# Mutating an antibody Fv against a DUF4406 protein

## The starting design and how it sits

The starting design is an antibody Fv directed at a DUF4406 domain-containing protein.

Starting design: VH: QVQLVQSGAEVKKPGSSVKVSCKASGGSISSYNISWVRQAPGQGLEWMGGIDPIYGKINYAQKFQGRVTITADESTSTAYMELSSLRSEDTAVYYCARMNIVRNGLQFWGQGTLVTVSS VL: DIVMTQSPDSLAVSLGERATINCKSSQSLVSSDGQNIFLAWYQQKPGQPPKLLIYWASTRASGVPDRFSGSGSGTDFTLTISSLQAEDVAVYYCQQSYSSPYTFGQGTKVEIK

Target: MNRKPTIYVAGPMRGFENYNYPAFDRCSRVLRDQGWQVINPAELDRDAGKPTSTSYDFDPDNNYEDHEFMRNALKRDMVAICDDCTAIYMMSGWEKSKGANAELALARALGIKVFYEAPLPK

In silico complex, binder last:
Amino acid sequence: MNRKPTIYVAGPMRGFENYNYPAFDRCSRVLRDQGWQVINPAELDRDAGKPTSTSYDFDPDNNYEDHEFMRNALKRDMVAICDDCTAIYMMSGWEKSKGANAELALARALGIKVFYEAPLPK
Amino acid sequence: QVQLVQSGAEVKKPGSSVKVSCKASGGSISSYNISWVRQAPGQGLEWMGGIDPIYGKINYAQKFQGRVTITADESTSTAYMELSSLRSEDTAVYYCARMNIVRNGLQFWGQGTLVTVSS
Amino acid sequence: DIVMTQSPDSLAVSLGERATINCKSSQSLVSSDGQNIFLAWYQQKPGQPPKLLIYWASTRASGVPDRFSGSGSGTDFTLTISSLQAEDVAVYYCQQSYSSPYTFGQGTKVEIK
Repeated sequence: MNRKPTIYVAGPMRGFENYNYPAFDRCSRVLRDQGWQVINPAELDRDAGKPTSTSYDFDPDNNYEDHEFMRNALKRDMVAICDDCTAIYMMSGWEKSKGANAELALARALGIKVFYEAPLPK
Repeated sequence: QVQLVQSGAEVKKPGSSVKVSCKASGGSISSYNISWVRQAPGQGLEWMGGIDPIYGKINYAQKFQGRVTITADESTSTAYMELSSLRSEDTAVYYCARMNIVRNGLQFWGQGTLVTVSS
Repeated sequence: DIVMTQSPDSLAVSLGERATINCKSSQSLVSSDGQNIFLAWYQQKPGQPPKLLIYWASTRASGVPDRFSGSGSGTDFTLTISSLQAEDVAVYYCQQSYSSPYTFGQGTKVEIK
């Protein structure tokens, strides 16, 4: 039985205004319009409760609540990739995101399809 | 399925402006990665600009910066390209096309709009 | 801007013979991890809009015949028509989608000899 085409959106959140959630949401909308079921970590973060730190102040190395949020979010996201996804979509800027790179490595290990957004102009 | 229908041919004088429309036949225009591409008679394709819906940016090729304006109207599912200060070398067929963001290619194209600039 | 240069500008090939079109970019079109290539090929017949043939340098779009193949990586790319048919008479364009502006090559006109 083949899984339904489900794509996970990976990309940078830390250091972007509003954790880059608007870009994740717009990417998800475009992908849904193109026929994908979409796992959007910005939606998952909102469902779990957003971080209390701003995206610029988020510091999981030195802040306990940020550390716990990061661990829980990554666990949740990795489980979704393993259980539900047939593909992963790498948003522009993924190269500098530790979370996005971890998710990409998982996707490669699982043999799911990897797709890339075109890089933004420098 | 996805169709992009453009406005009709136009004849313009030098120094004037033209606004070409591109109506999408499904979905929200805000989710379309629309590019505008022109082709002068007997010449190649030239990318003019486009909307990146993911980061909410409109990008213009430097050649057209300052003369081209790309907009969209959600209520009518229509994208627009306006080119100002027209010259005879702006005579071309103008296309809208939708990028498939997974494949990174312009998958769906409008029929083209001939704009003729002559005195 | 990334400059895309095609060769030749025109090409005449006998029916059933191989046609080869080259495209060179002024910088690499490969993602930083080496896994994606932001290069597409288009076919344009007279009076028609372009049609996407190949994406990711080598993947055929839906409905494109097997005689069309794309290859290459980095900065050097090739479109091959293994056995030219009458309906393949067209102008062919490469395009990079690596960095805005998403520039096209100048085009290669393919004709029957």

Every structure here, and every verdict on whether a mutation helps, harms or preserves binding, is computed rather than measured. Binder residues are marked heavy or light, and all others belong to the target. Numbering runs sequentially along each chain.

Heavy CDR-H1 and CDR-H2 lie against the target helix bearing Ala23, Arg26 and Val30. In CDR-H3, heavy Ile101 and heavy Val102 cover a hydrophobic patch that includes Leu31, Tyr89 and Phe115. The light chain follows the strand and loop from Phe115 to Pro121 and also reaches Arg108. Each step mutates the best design so far, called the parent.

## Step 1: light F38N

Could you assess whether light F38N makes this a better or a worse binder?

Prediction: A worse binder. Light Phe38 in CDR-L1 rests against Glu117, Ala118 and Pro119. Asparagine finds no lasting partner, the pose shifts, and heavy Tyr55 loses its hydrogen bond to Asn20. A small polar amide probably cannot replace the broad surface the ring offers this target loop. The parent is kept.

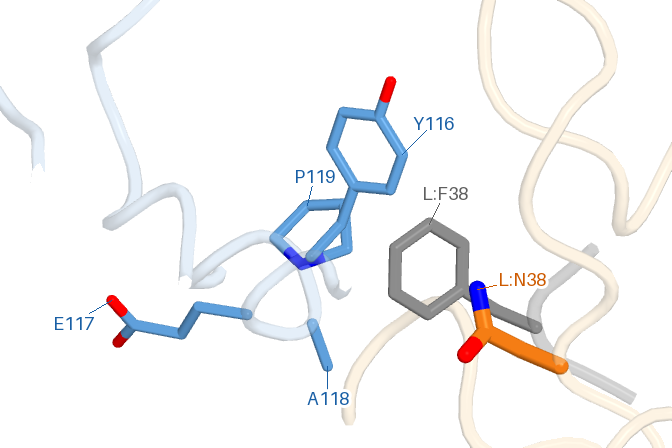
Light F38N beside target Tyr116 to Pro119, with the old side chain gray, the new one orange and target residues blue. Only one of the repeated predictions is pictured each time, with dashes for its possible hydrogen bonds; only those that persist from model to model count as bonds in the text.

## Step 2: heavy Y55I/G56I and light D33S

Evaluate heavy Y55I/G56I with light D33S: better binder, worse binder, or equivalent?

Prediction: Far worse binder. In the parent, heavy Tyr55 of CDR-H2 contacts Ala23, Met91, Glu117 and Leu120 and hydrogen-bonds to Asn20 and the Ser92 backbone. Heavy Gly56 grazes Arg26, and light Asp33 of CDR-L1 forms a salt bridge with Arg108. The variant cannot be placed reliably on the target, and no one mutation can be blamed. All are dropped.

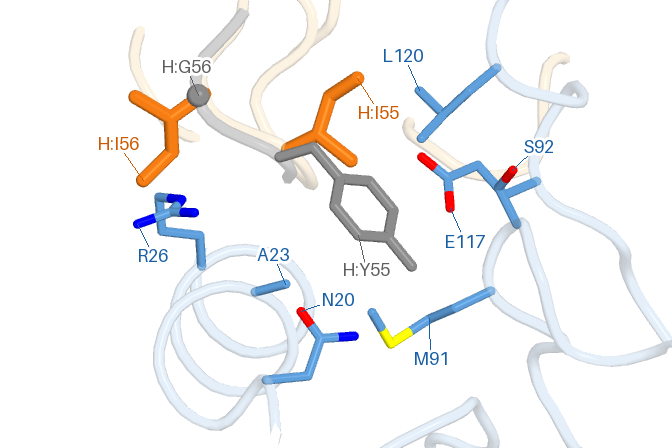
Heavy Y55I/G56I laid onto the parent's pose, near target Asn20, Arg26, Met91 and Ser92.

## Step 3: heavy Y55R

After heavy Y55R, does the binder attach to the target better than before?

Prediction: No, it attaches much less well. Replacing this tyrosine alone leaves no trustworthy pose. Arginine can donate hydrogen bonds, but its flexible, charged side chain is probably a poor substitute for a ring against Ala23 and Met91. Tyrosine stays.

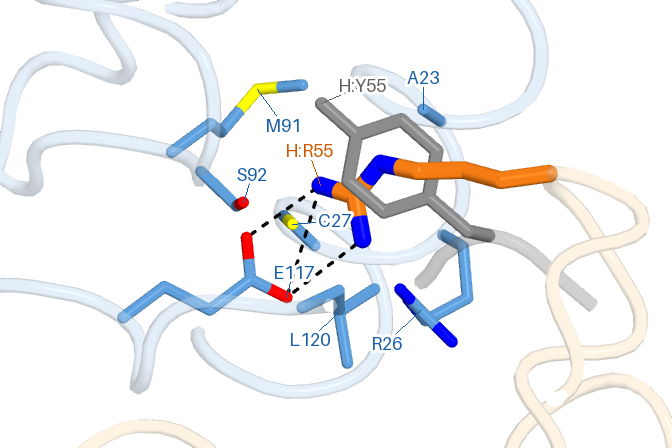
Heavy Y55R among target Ala23, Met91, Ser92 and Glu117.

## Step 4: heavy I54W/Y55L and light D33W

Would you judge the binder better or worse with heavy I54W/Y55L and light D33W?

Prediction: A far worse binder. Heavy Ile54 normally fits against Ala23, Cys27 and Glu117, where tryptophan may be too bulky. The other mutations remove the heavy Tyr55 ring and the charge facing Arg108. With no dependable pose, these explanations remain untested. The parent stands.

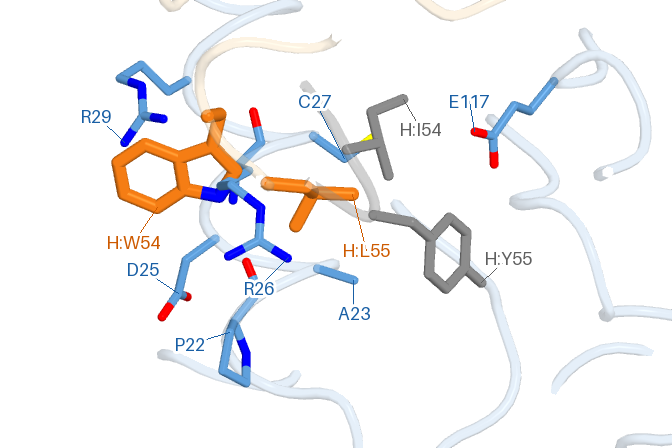
Heavy I54W/Y55L laid onto the parent's pose, near target Ala23, Arg26, Cys27 and Glu117.

## Step 5: heavy I54L

Evaluate heavy I54L: better, worse, or equivalent?

Prediction: Far worse binder. Isoleucine lies snugly against the helix, its backbone hydrogen-bonded to Arg26. Leucine only brushes Arg26 and Glu117, and neighbouring heavy Pro53 loses contact with Val30. The two side chains are equal in size, so the position of the branch seems to matter. Isoleucine stays.

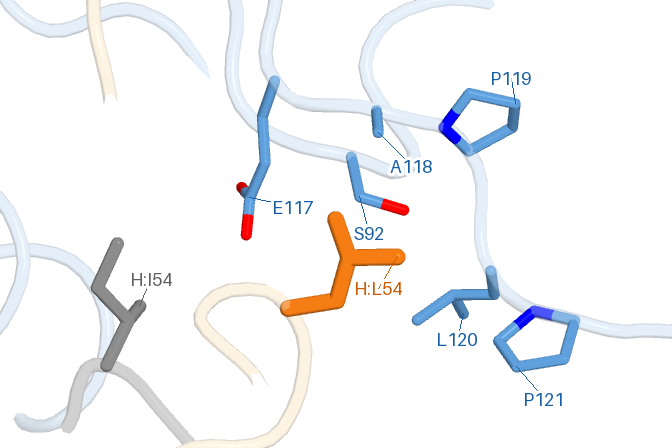
Heavy I54L, with the old binder laid onto the new pose, near target Ser92 and Glu117 to Pro121.

## Step 6: heavy S31Y

Could you say whether heavy S31Y makes the binder attach better?

Prediction: Yes, it attaches better. Heavy Ser31 in CDR-H1 touches Arg29 and Val30 and hydrogen-bonds to target Asp33. Tyrosine gives up that aspartate, keeps the other contacts and hydrogen-bonds to Arg29, whose long side chain can suit an aromatic neighbour.

Elsewhere, heavy Asn100 and the heavy Ile101 backbone gain hydrogen bonds to Gln34, while heavy Tyr55 trades its bonds to Asn20 and Ser92 for one to Glu117. The benefit may therefore be partly indirect. This variant becomes the parent.

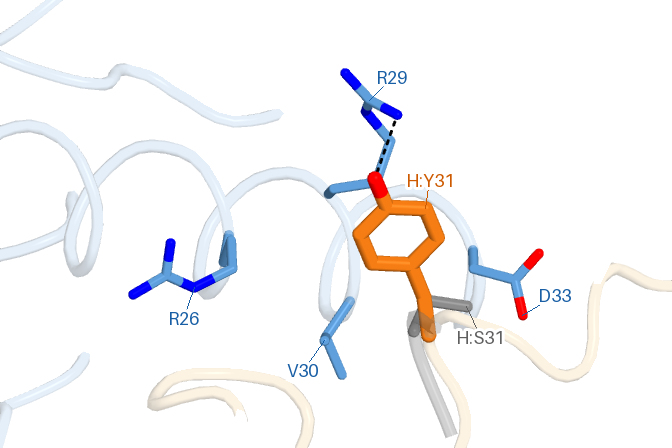
Heavy S31Y beside target Arg26, Arg29, Val30 and Asp33.

## Step 7: heavy Y32F

Does heavy Y32F turn this into a better or a worse binder?

Prediction: Neither; it stays comparable. Heavy Tyr32 in CDR-H1 only skims target Asp33, and phenylalanine makes no persistent contact. The hydroxyl appears to contribute little. The mutation is not adopted at this step.

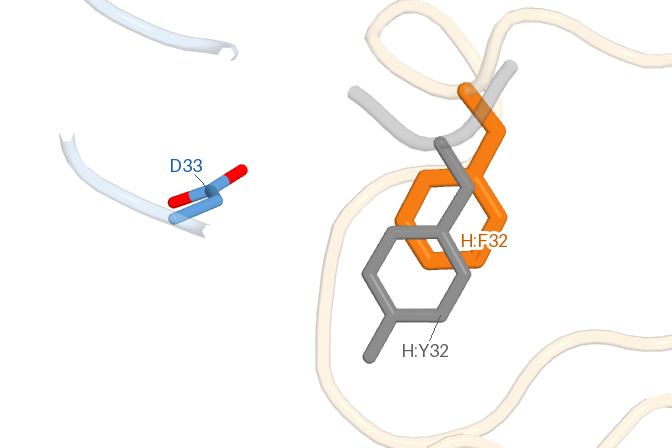
Heavy Y32F near target Asp33.

## Step 8: heavy D52N/M99L and light S100L

Evaluate heavy D52N/M99L with light S100L: better, worse, or equivalent?

Prediction: Better binder. Heavy Asp52 in CDR-H2 holds a negative charge close to Glu117, and neutral asparagine plausibly relieves the repulsion. Light Ser100 in CDR-L3 has no stable contact in the parent, whereas leucine reaches the nonpolar ring of Pro119. Heavy position 99 in CDR-H3 just grazes Gln34 with either side chain.

Light Asn36 also gains a hydrogen bond to the Val114 backbone, while heavy Asn104 loses one to the Tyr116 backbone. Credit cannot be divided among the mutations, and all three are carried forward.

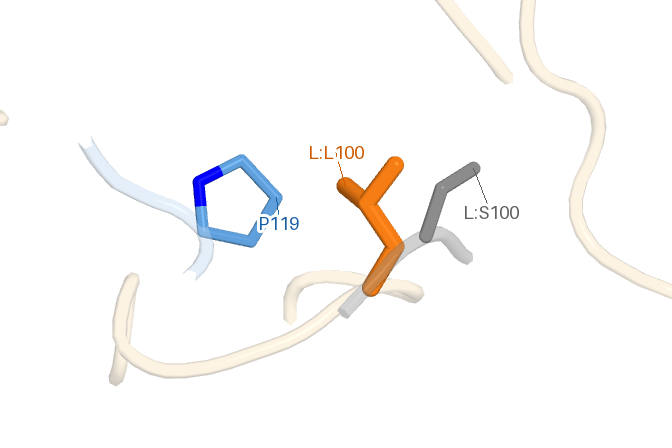
Light S100L beside target Pro119.

## Step 9: heavy Y31T and light Q35E/N36K

With heavy Y31T and light Q35E/N36K, does the binder attach better than before?

Prediction: No, it attaches less well. Heavy Tyr31 lies against Arg26 and Arg29 in this parent, and threonine returns to the contacts serine made. In CDR-L1, light residue 35 moves from Val114 to Tyr116. Light Lys36 still touches Tyr116 but lacks the asparagine's hydrogen bonds to the Val114 and Tyr116 backbone.

Losing those bonds or the ring may outweigh a new salt bridge between heavy Arg98 and target Asp33. The parent is retained.

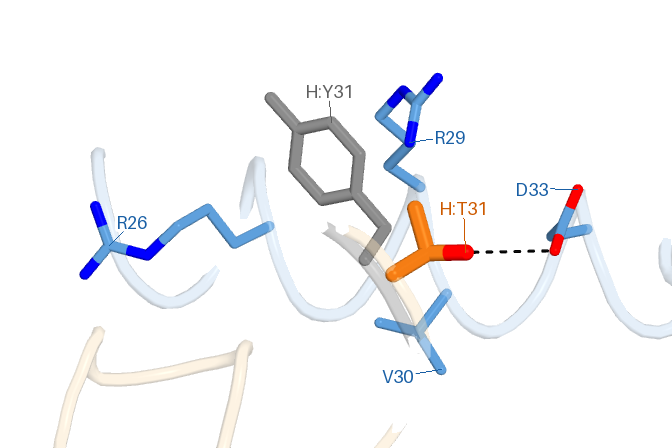
Heavy Y31T beside target Arg26, Arg29, Val30 and Asp33.

## Step 10: light S31T

Could you assess whether light S31T gives a better or a worse binder?

Prediction: A better binder. Serine and threonine at this CDR-L1 position both touch Tyr116, and light Gln35 now does too. The added methyl group may improve the fit against the ring or steady the loop. The mutation joins the parent.

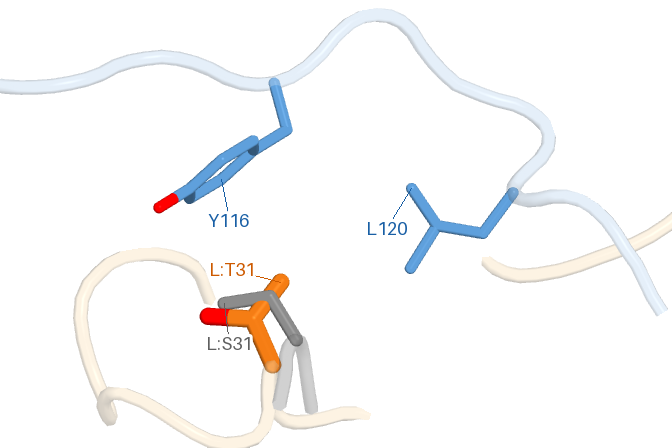
Light S31T near target Tyr116 and Leu120.

## Step 11: heavy Y32F/K57T/Q107E

Evaluate heavy Y32F/K57T/Q107E: better binder, worse binder, or equivalent?

Prediction: Better binder. These positions, one in each heavy CDR, make no consistent target contact before or after. Heavy Tyr55 leaves Glu117 and regains its hydrogen bond to Asn20, but the contacts do not really explain the gain. Heavy Y32F alone was neutral in an earlier parent, which hints at the other two mutations or the combination. All three are kept.

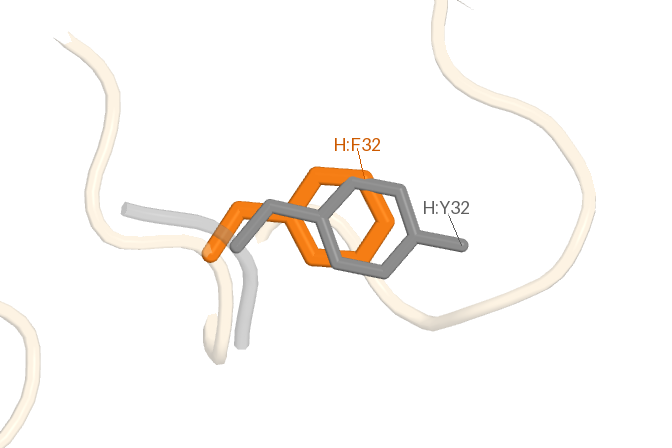
Heavy Y32F, with no target residue close enough to be drawn.

## Step 12: heavy G56E/R103L and light Q35E

Could you say whether the binder attaches better after heavy G56E/R103L and light Q35E?

Prediction: No, about as before. Heavy Glu56 gains a salt bridge with Arg26, but heavy Tyr31 loses contact with that arginine. Light Glu35 touches Val114 and Tyr116 without the hydrogen bonds glutamine made to Lys113 and Val114. Heavy position 103 in CDR-H3 has no regular partner either way. Gains and losses seem to cancel, and the parent is unchanged.

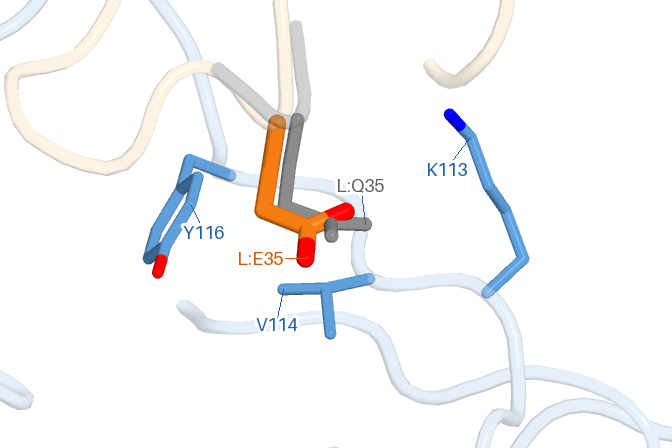
Light Q35E beside target Lys113, Val114 and Tyr116.

## Step 13: heavy I54F

Is the binder better or worse with heavy I54F?

Prediction: A worse binder. Phenylalanine keeps Cys27 and Glu117 and reaches Val30, Tyr89 and Met91, but the Ala23 contact and the backbone hydrogen bond to Arg26 disappear. Heavy Asn100 also loses its bond to Gln34. As with leucine, hydrophobicity apparently cannot replace isoleucine's shape. The mutation is dropped.

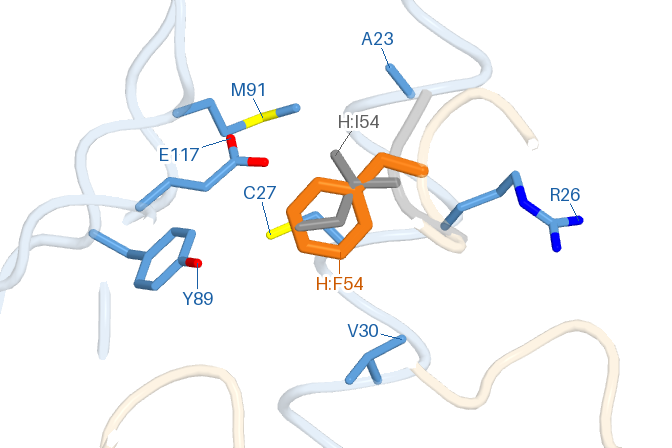
Heavy I54F among target Ala23, Arg26, Cys27, Val30, Tyr89, Met91 and Glu117.

## Step 14: light D33L

Evaluate light D33L: better, worse, or equivalent?

Prediction: Worse binder. Leucine still touches Arg108 but can form neither the aspartate's salt bridge to it nor its hydrogen bond to Tyr116. Light Gln35 and light Asn36 lose hydrogen bonds too, suggesting that the aspartate helps hold CDR-L1 along the target strand. Aspartate stays.

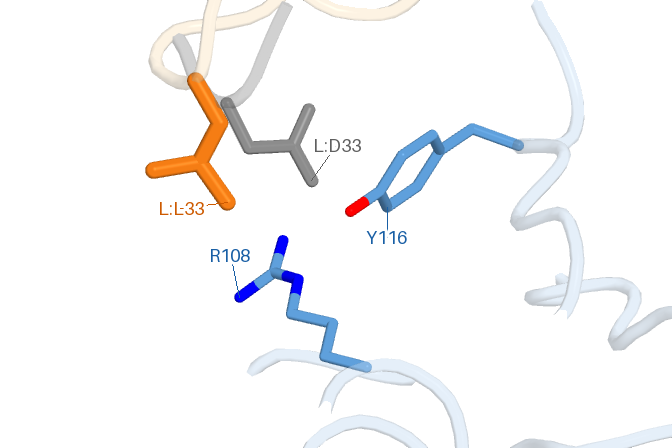
Light D33L beside target Arg108 and Tyr116.

## The resulting design

The best design comes from step 11 and carries heavy S31Y/Y32F/D52N/K57T/M99L/Q107E and light S31T/S100L. It is predicted to bind far better than the start, with a confidently modelled interface.

Final design: VH: QVQLVQSGAEVKKPGSSVKVSCKASGGSISYFNISWVRQAPGQGLEWMGGINPIYGTINYAQKFQGRVTITADESTSTAYMELSSLRSEDTAVYYCARLNIVRNGLEFWGQGTLVTVSS VL: DIVMTQSPDSLAVSLGERATINCKSSQSLVTSDGQNIFLAWYQQKPGQPPKLLIYWASTRASGVPDRFSGSGSGTDFTLTISSLQAEDVAVYYCQQSYSLPYTFGQGTKVEIK

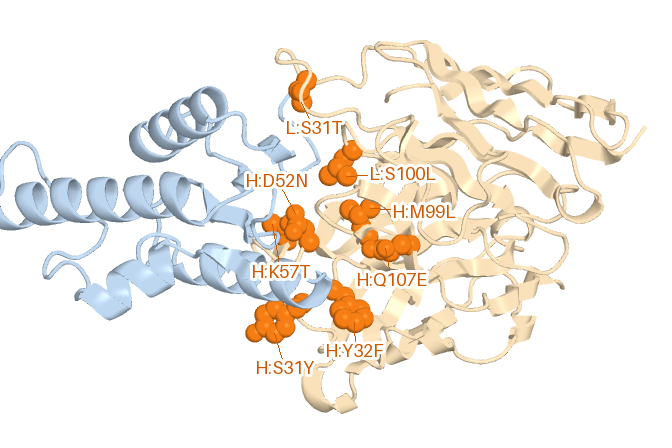
The whole final complex, with the target pale blue, the binder pale orange and side chains that differ from the start as orange spheres.

## What this target wants

Along the target helix, the predictions favor isoleucine at heavy 54 and tyrosines at heavy 55 and heavy 31. Heavy Ile101 and heavy Val102 cover the patch around Tyr89, though neither was varied.

Along the strand and loop, they favor aspartate at light 33 facing Arg108, threonine at light 31 against Tyr116, and an aromatic ring at light 38. With support only from combined mutations, they also favor a neutral amide at heavy 52 near Glu117, hydrogen-bonding amides at light 35 and light 36, and leucine at light 100 against Pro119.

The predictions argue against reshaping heavy Ile54, replacing the rings of heavy Tyr55 or light Phe38, and removing the charge of light Asp33. An added contact or salt bridge need not improve predicted binding when it costs existing hydrogen bonds.